User: The target is a DUF2931 family protein from Vibrio diazotrophicus: GIALGHSDFTPNQIGLGYKTLPDELYLYWNSSFTNRNYATVVKVTPQIKAAMKKPYPHPWIEEENCYQTTFKFGLLPDGRAKLWLEGCNVYTYVGVFAPARSELRSPNWTKETSSAYHAAKQEGLTIEPIPWEKVDKVWYNEKRDKMQTLEEALR

The starting design is an 87-residue minibinder: LVYPERIVSVSFFEGDDDDDIDKVKVDLESDTDEPFYVVVYVNLKKKPRVFPTPNGDDDDDDLEEFLKEAKKLFKEFFGDDLFDDDD

How does it sit on the target?

Advisor: Binder strand 1 pairs with the target backbone from Thr69 to Leu75, and strand 3 with the stretch from Glu24 to Asn30. Binder helix 1 gathers Phe66, Ala70, Leu73 and Phe74 around target Tyr28. All structures and binding outcomes here are computed, not measured. Each mutant is compared with the parent, the best design so far.

User: Is the p.Ser11Pro mutant worse at binding than the parent?

Advisor: Yes, it is predicted to be far worse. Ser11, in binder strand 1, hydrogen-bonds to target Thr70, whereas the mutant cannot be placed reliably. Proline lacks the hydroxyl and restricts the backbone, which probably disrupts the strand.

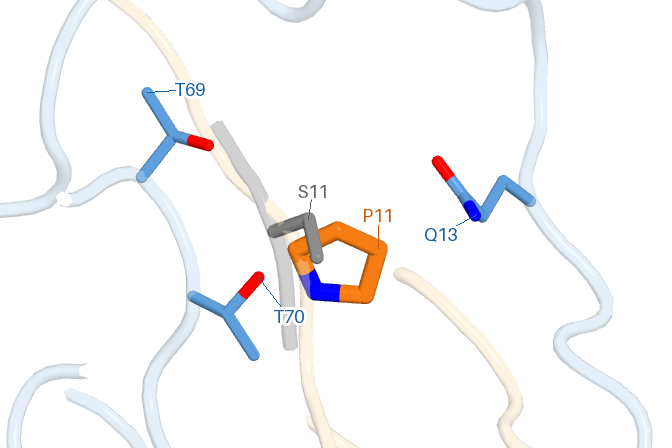
The p.Ser11Pro site, with the old side chain gray, the new one orange, and target Gln13, Thr69 and Thr70 blue. Only one of the repeated predictions is pictured each time, with dashes for its possible hydrogen bonds; some don't hold up in repeat predictions, and the text doesn't count them.

User: Would p.Val10Tyr with p.Tyr37Thr bind better or worse than the parent?

Advisor: Far worse, by prediction. Binder Val10 in strand 1 and Tyr37 in strand 3 bond through their backbones to target Phe71 and Asn30, respectively. The mutant has no dependable pose; either edit might disturb the pairing.

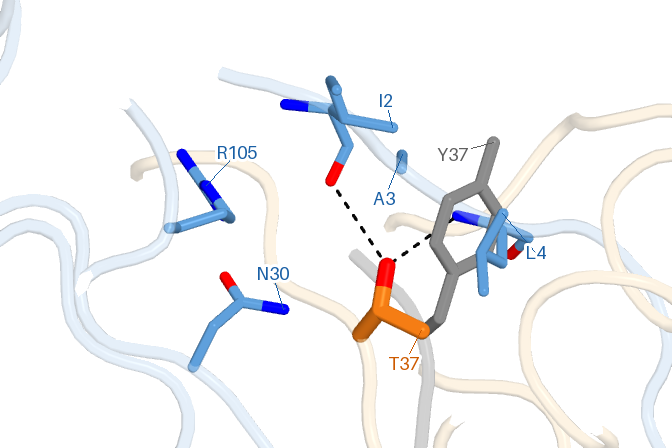
The p.Tyr37Thr site with target Leu4, Asn30 and Arg105.

User: Would p.Val8Arg, p.Ser9Ala and p.Thr32Asp together hurt how the binder sticks?

Advisor: Yes, they're predicted to hurt badly, leaving its placement uncertain. In binder strand 1, Val8 rests against target Leu27 and Leu75, and Ser9 hydrogen-bonds to target Lys72; binder loop residue Thr32 has no steady partner. Burying arginine's charge between leucines is a plausible cause, but it isn't tested alone.

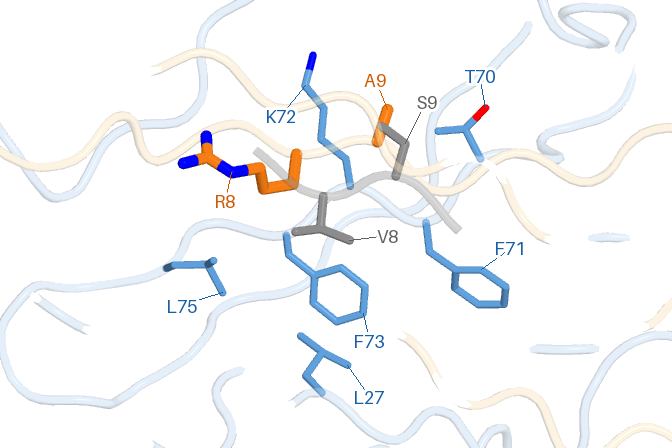
The p.Val8Arg and p.Ser9Ala sites with target Leu27, Lys72 and Leu75.

User: Is the mutant with p.Val10Phe, p.Phe36Glu and p.Val38Ile worse than the parent?

Advisor: Yes, predicted binding is worse, and the pose shifts. Binder Phe10 gains contact with target Leu25, Phe71 and Phe73. However, binder loop position 36 trades target Trp29 and Leu75 for a salt bridge to Arg105 and a backbone bond to Asn30, while Ile38 in binder strand 3 loses target Leu27. The hydrophobic losses may outweigh the gains.

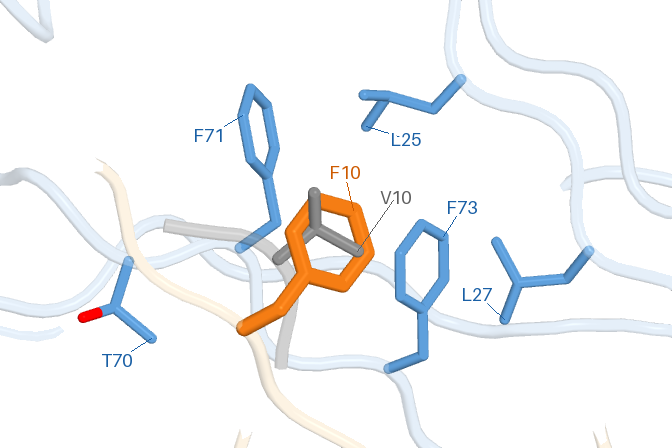
The p.Val10Phe site with target Leu25, Phe71 and Phe73.

User: Would p.Arg6Phe with p.Val42Leu bind better or worse?

Advisor: Neither; the prediction is about the same. In binder strand 1, Phe6 loses arginine's hydrogen bond to target Asn30 but still pairs with Leu75. In binder strand 3, Leu42 keeps target Leu25 and loses Pro22. The preserved pairing and hydrophobic character may be enough. The parent stays.

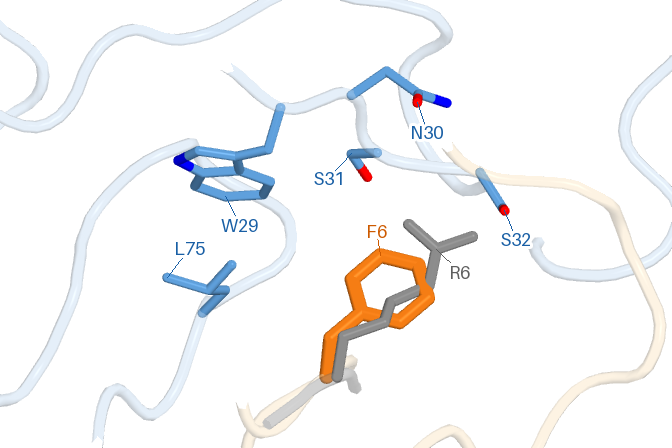
The p.Arg6Phe site with target Asn30 and Leu75.

User: Would p.Lys45Asn hurt binding?

Advisor: No, it's actually predicted to help. Neither side chain at this binder loop position steadily contacts the target, and some contacts elsewhere disappear, so the contacts don't explain the gain. This mutant becomes the parent.

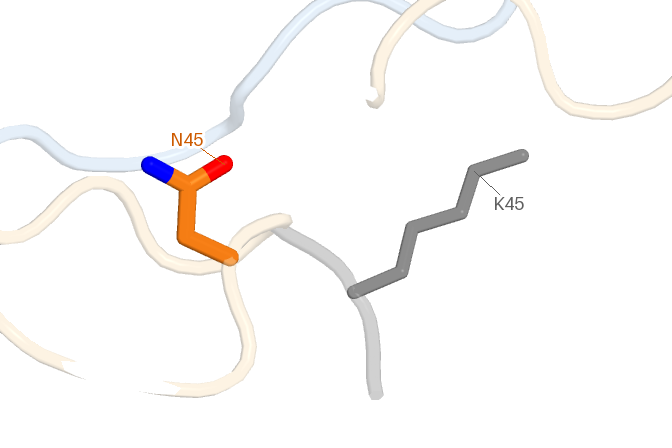
The p.Lys45Asn site, with the old binder laid onto the new pose and no target residue near enough to draw.

User: Is p.Glu5Tyr with p.Val40Phe worse than this parent?

Advisor: Yes, far worse in the prediction, with no reliable placement. Binder loop residue Glu5 lies against target Leu76, while Val40 in binder strand 3 only grazes target Tyr26 and Leu27. There may be too little room for a ring at one or both sites.

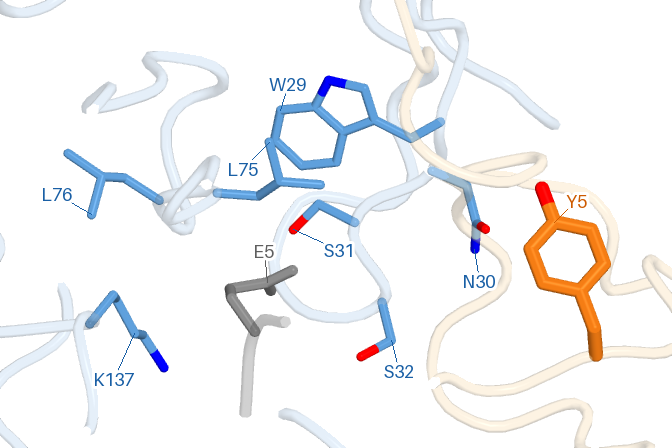
The p.Glu5Tyr site, with the mutant laid onto the parent's pose beside target Leu75, Leu76 and Lys137.

User: Would p.Pro4Glu with p.Glu34Asp bind better or worse?

Advisor: Better, as modelled, so both loop edits carry forward. Binder Glu34 only brushes target Ser32, whereas the shorter Asp34 hydrogen-bonds to target Ser114 and Ser115, whose hydroxyls suit a carboxylate. Binder position 4 leaves target Phe33 and puts a like charge near Asp136, but binder Tyr3 and Glu5 gain backbone pairing with that aspartate. Either edit could contribute.

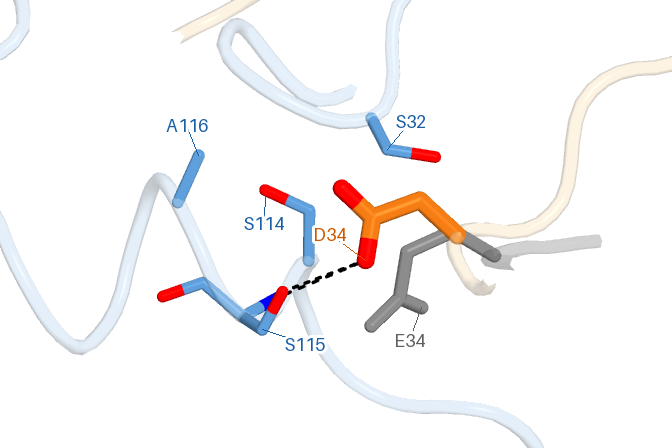
The p.Glu34Asp site with target Ser32, Ser114 and Ser115.

User: Would p.Phe12Leu hurt how the binder sticks?

Advisor: Yes, it's predicted to hurt. Phe12, in binder strand 1, nestles against target Pro22, Leu25 and Phe71. Leucine keeps the backbone bond to target Thr69 but no longer reaches Leu25, suggesting that it underfills this hydrophobic patch.

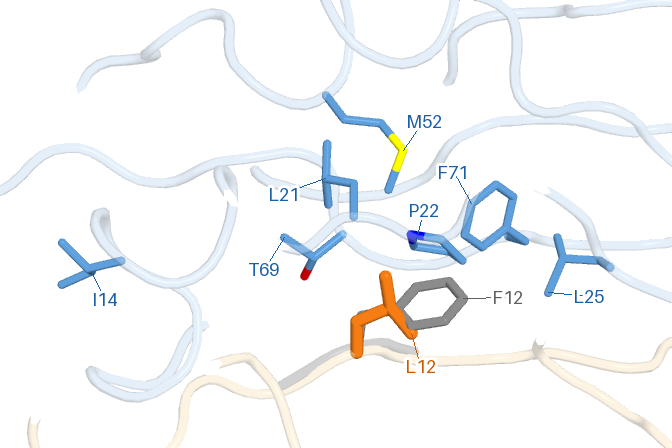
The p.Phe12Leu site with target Pro22, Leu25 and Phe71.

User: Is the p.Asp34His mutant worse at binding?

Advisor: Yes, it is expected to be worse. Histidine in this binder loop loses the hydrogen bonds to target Ser114 and Ser115 and merely skims Ser32. Since glutamate also lacks those bonds in the earlier parent, aspartate's length as well as its charge probably matters.

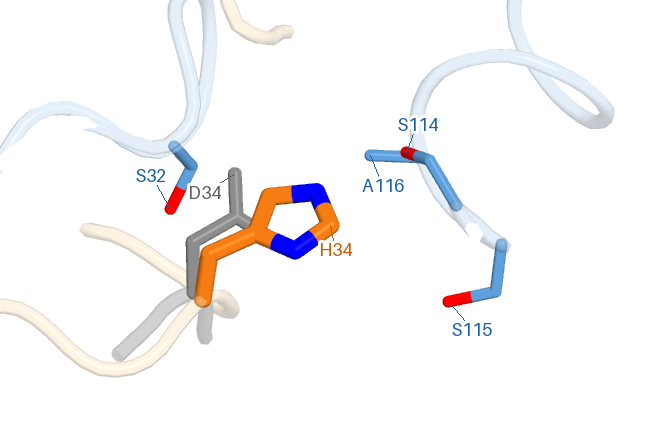
The p.Asp34His site with target Ser32, Ser114 and Ser115.

User: Would p.Phe66Ile bind better or worse than the parent?

Advisor: Far worse, by prediction. Phe66, in binder helix 1, lies against target Tyr28, Trp29 and Asn37. Isoleucine retains only a faint touch on target Tyr28, and the pose shifts. Hydrophobicity alone seems insufficient; the broad ring probably anchors the helix.

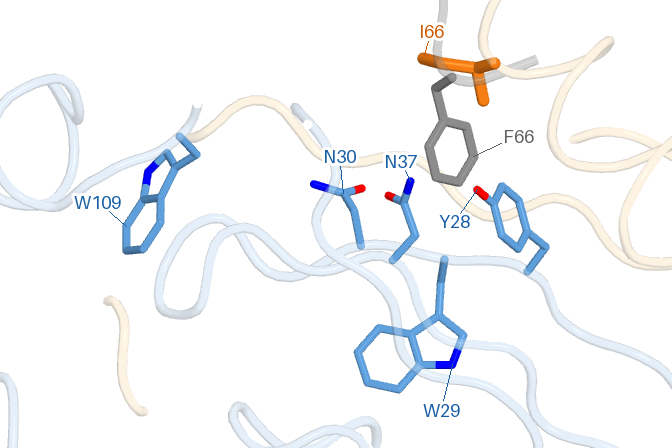
The p.Phe66Ile site with target Tyr28, Trp29 and Asn37.

User: Would p.Tyr3Gln hurt binding?

Advisor: No, the prediction shows no real effect. This binder loop position gives up target Ser31, Phe33, Pro77, Ala116 and Asp136 for a hydrogen bond to the Gly1 backbone. Binder Glu4 gains bonds to target Ser31, Ser32 and Phe33, which may compensate. The parent keeps Tyr3.

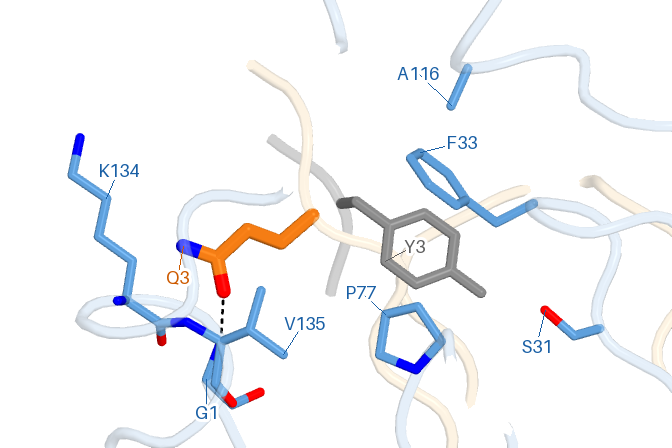
The p.Tyr3Gln site with target Gly1, Ser31, Phe33 and Pro77.

User: Is the mutant with p.Val2Asp, p.Glu5Ala and p.Phe12Gly worse?

Advisor: Yes, it is predicted to be far worse, with no trustworthy pose. In the parent's opening loop, Val2 touches target Asp136, and Glu5 lies along target Gly74 to Leu76, Lys137 and Val138. Removing the binder's Phe12 ring is a likely contributor, given the leucine result, though the loop edits may add to the loss.

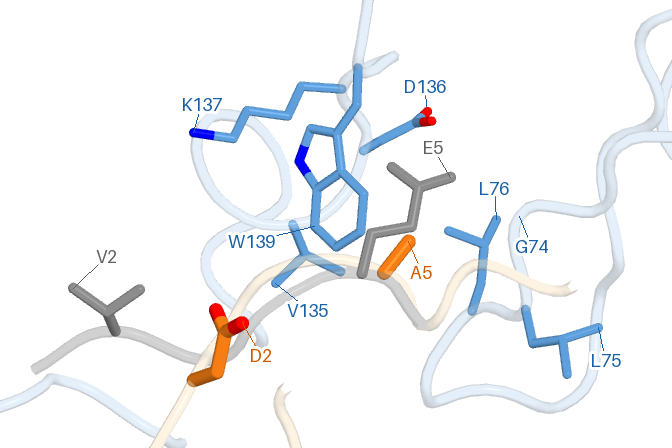
The p.Glu5Ala and p.Val2Asp sites with target Leu76, Asp136 and Lys137.

User: Would p.Val2Lys, p.Glu69Asp and p.Leu73Tyr together bind better or worse?

Advisor: Better, according to the prediction, and all three carry forward. In binder helix 1, Asp69 keeps glutamate's contact with target Tyr28 and its hydrogen bonds to Asn37 and Ser106, while settling against that serine. Binder Tyr73 adds target Ala39 to Tyr28 and Arg101. Binder Lys2 leaves target Asp136 and only grazes Ala116. A snugger helix may explain the gain, but no edit is isolated.

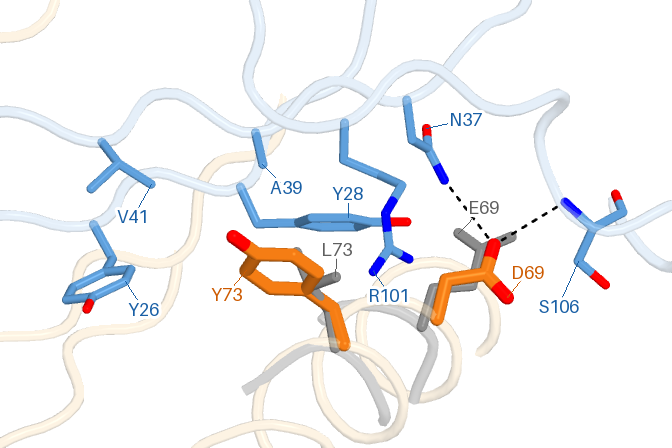
The p.Glu69Asp and p.Leu73Tyr sites with target Tyr28, Ala39, Arg101 and Ser106.

User: Would p.Leu1Phe with p.Phe66Arg hurt how the binder sticks?

Advisor: Yes, a large loss is predicted. At the binder's tip, Phe1 turns leucine's glancing contacts into packing against target residues including Phe33, Ala116 and Leu125. However, binder Arg66 loses the hold on target Tyr28, Trp29, Asn30 and Asn37. As with isoleucine there, the missing ring is the likely cause.

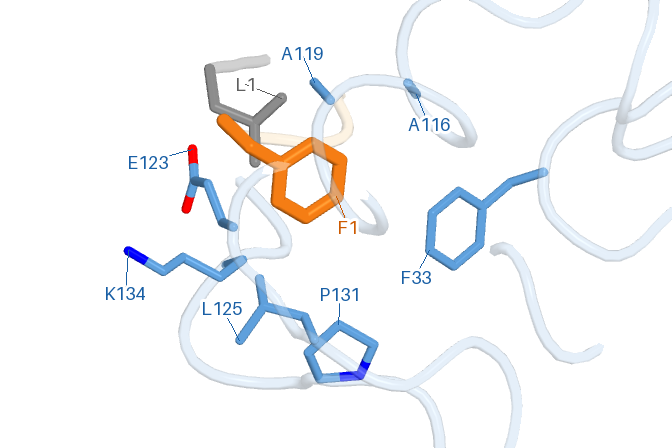
The p.Leu1Phe site with target Phe33, Ala116 and Leu125.

User: Is the p.Asp33Pro mutant worse than the parent?

Advisor: Yes, modelled binding is worse. Binder loop residue Asp33 has no steady partner, while proline gains contact with target Ser115, so the contacts don't account for the loss. Proline might strain the loop.

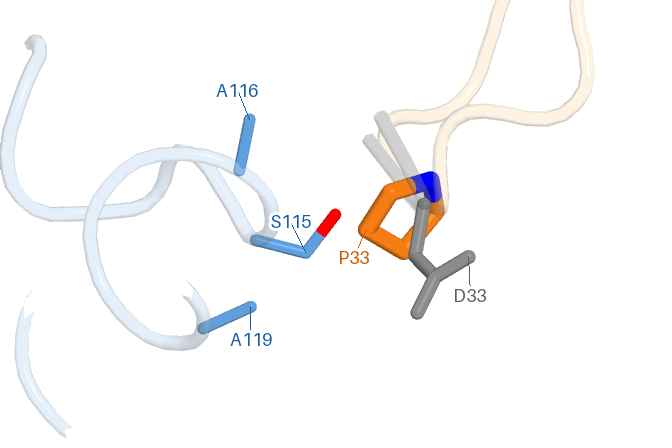
The p.Asp33Pro site with target Ser115, Ala116 and Ala119.

User: Would p.Phe13Tyr bind better or worse?

Advisor: Neither; about the same is expected. Phe13, in binder strand 1, hardly reaches target Thr10, while tyrosine rests against target Asn12. This seemingly peripheral site accommodates the hydroxyl, but the edit isn't kept.

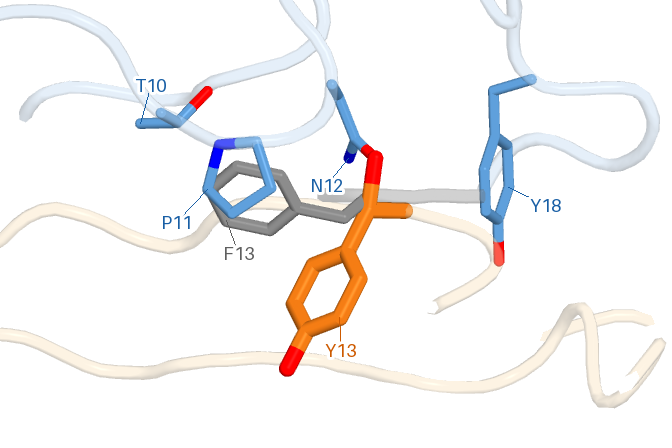
The p.Phe13Tyr site with target Thr10 and Asn12.

User: Would p.Glu5Val with p.Tyr41Phe hurt binding?

Advisor: No, no real effect is predicted, and the parent stays. Binder Glu5 now only brushes target Asp136, Lys137 and Trp139, and valine is similarly loose near target Leu75, Leu76 and Val135. In binder strand 3, Phe41 preserves both pairing and packing with target Tyr26, so the hydroxyl appears dispensable.

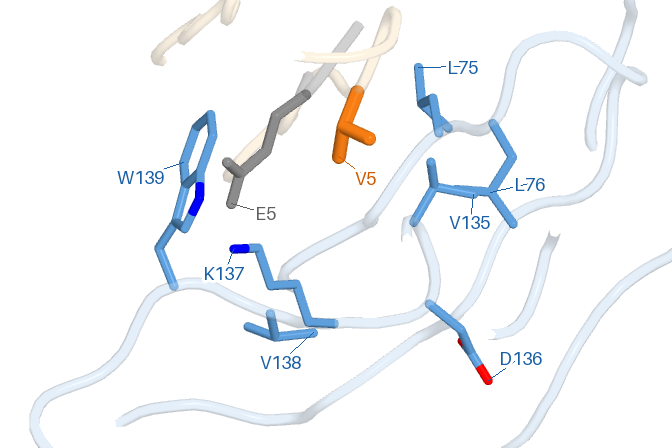
The p.Glu5Val site with target Leu75, Leu76, Val135 and Lys137.

User: Which design comes out best overall?

Advisor: The one carrying p.Val2Lys, p.Pro4Glu, p.Glu34Asp, p.Lys45Asn, p.Glu69Asp and p.Leu73Tyr. It is predicted to bind far better than the starting design, with a confidently modelled interface.

Its sequence is: LKYEERIVSVSFFEGDDDDDIDKVKVDLESDTDDPFYVVVYVNLNKKPRVFPTPNGDDDDDDLEEFLKDAKKYFKEFFGDDLFDDDD

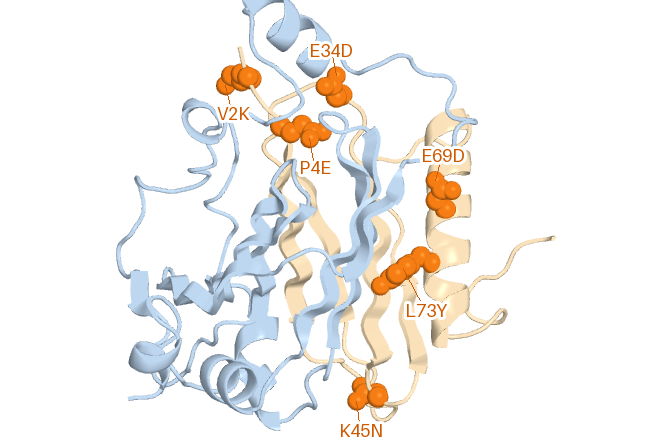
The whole final complex, with the target pale blue, the binder pale orange, and side chains that differ from the start as orange spheres.

User: What does this target want from a binder?

Advisor: The predictions favor two binder strands paired with the target backbone, with hydrophobic side chains such as Val8 and Val38 facing target Leu75, Leu27 and Trp29, and small polar Ser9 and Ser11 bonding to target Lys72 and Thr70.

Single edits point to three binder side chains: phenylalanine at 66 against target Tyr28 and Trp29, phenylalanine at 12 against target Pro22 and Phe71, and aspartate at 34 beside target Ser115. Binder Asp69 and Tyr73 appear to suit the surface around target Tyr28, though their support comes from a combined mutant, and binder Asn45 is favored for unclear reasons. Binder positions 3, 6, 13, 41 and 42 tolerate the replacements tried.

The predictions disfavor proline at binder positions 11 and 33, and losing the ring at 12 or 66. Less certainly, they argue against charge at 8 or 36 and bulky rings at 10 or 40. Extra contacts at the binder's tip are not expected to make up for losing the central ones.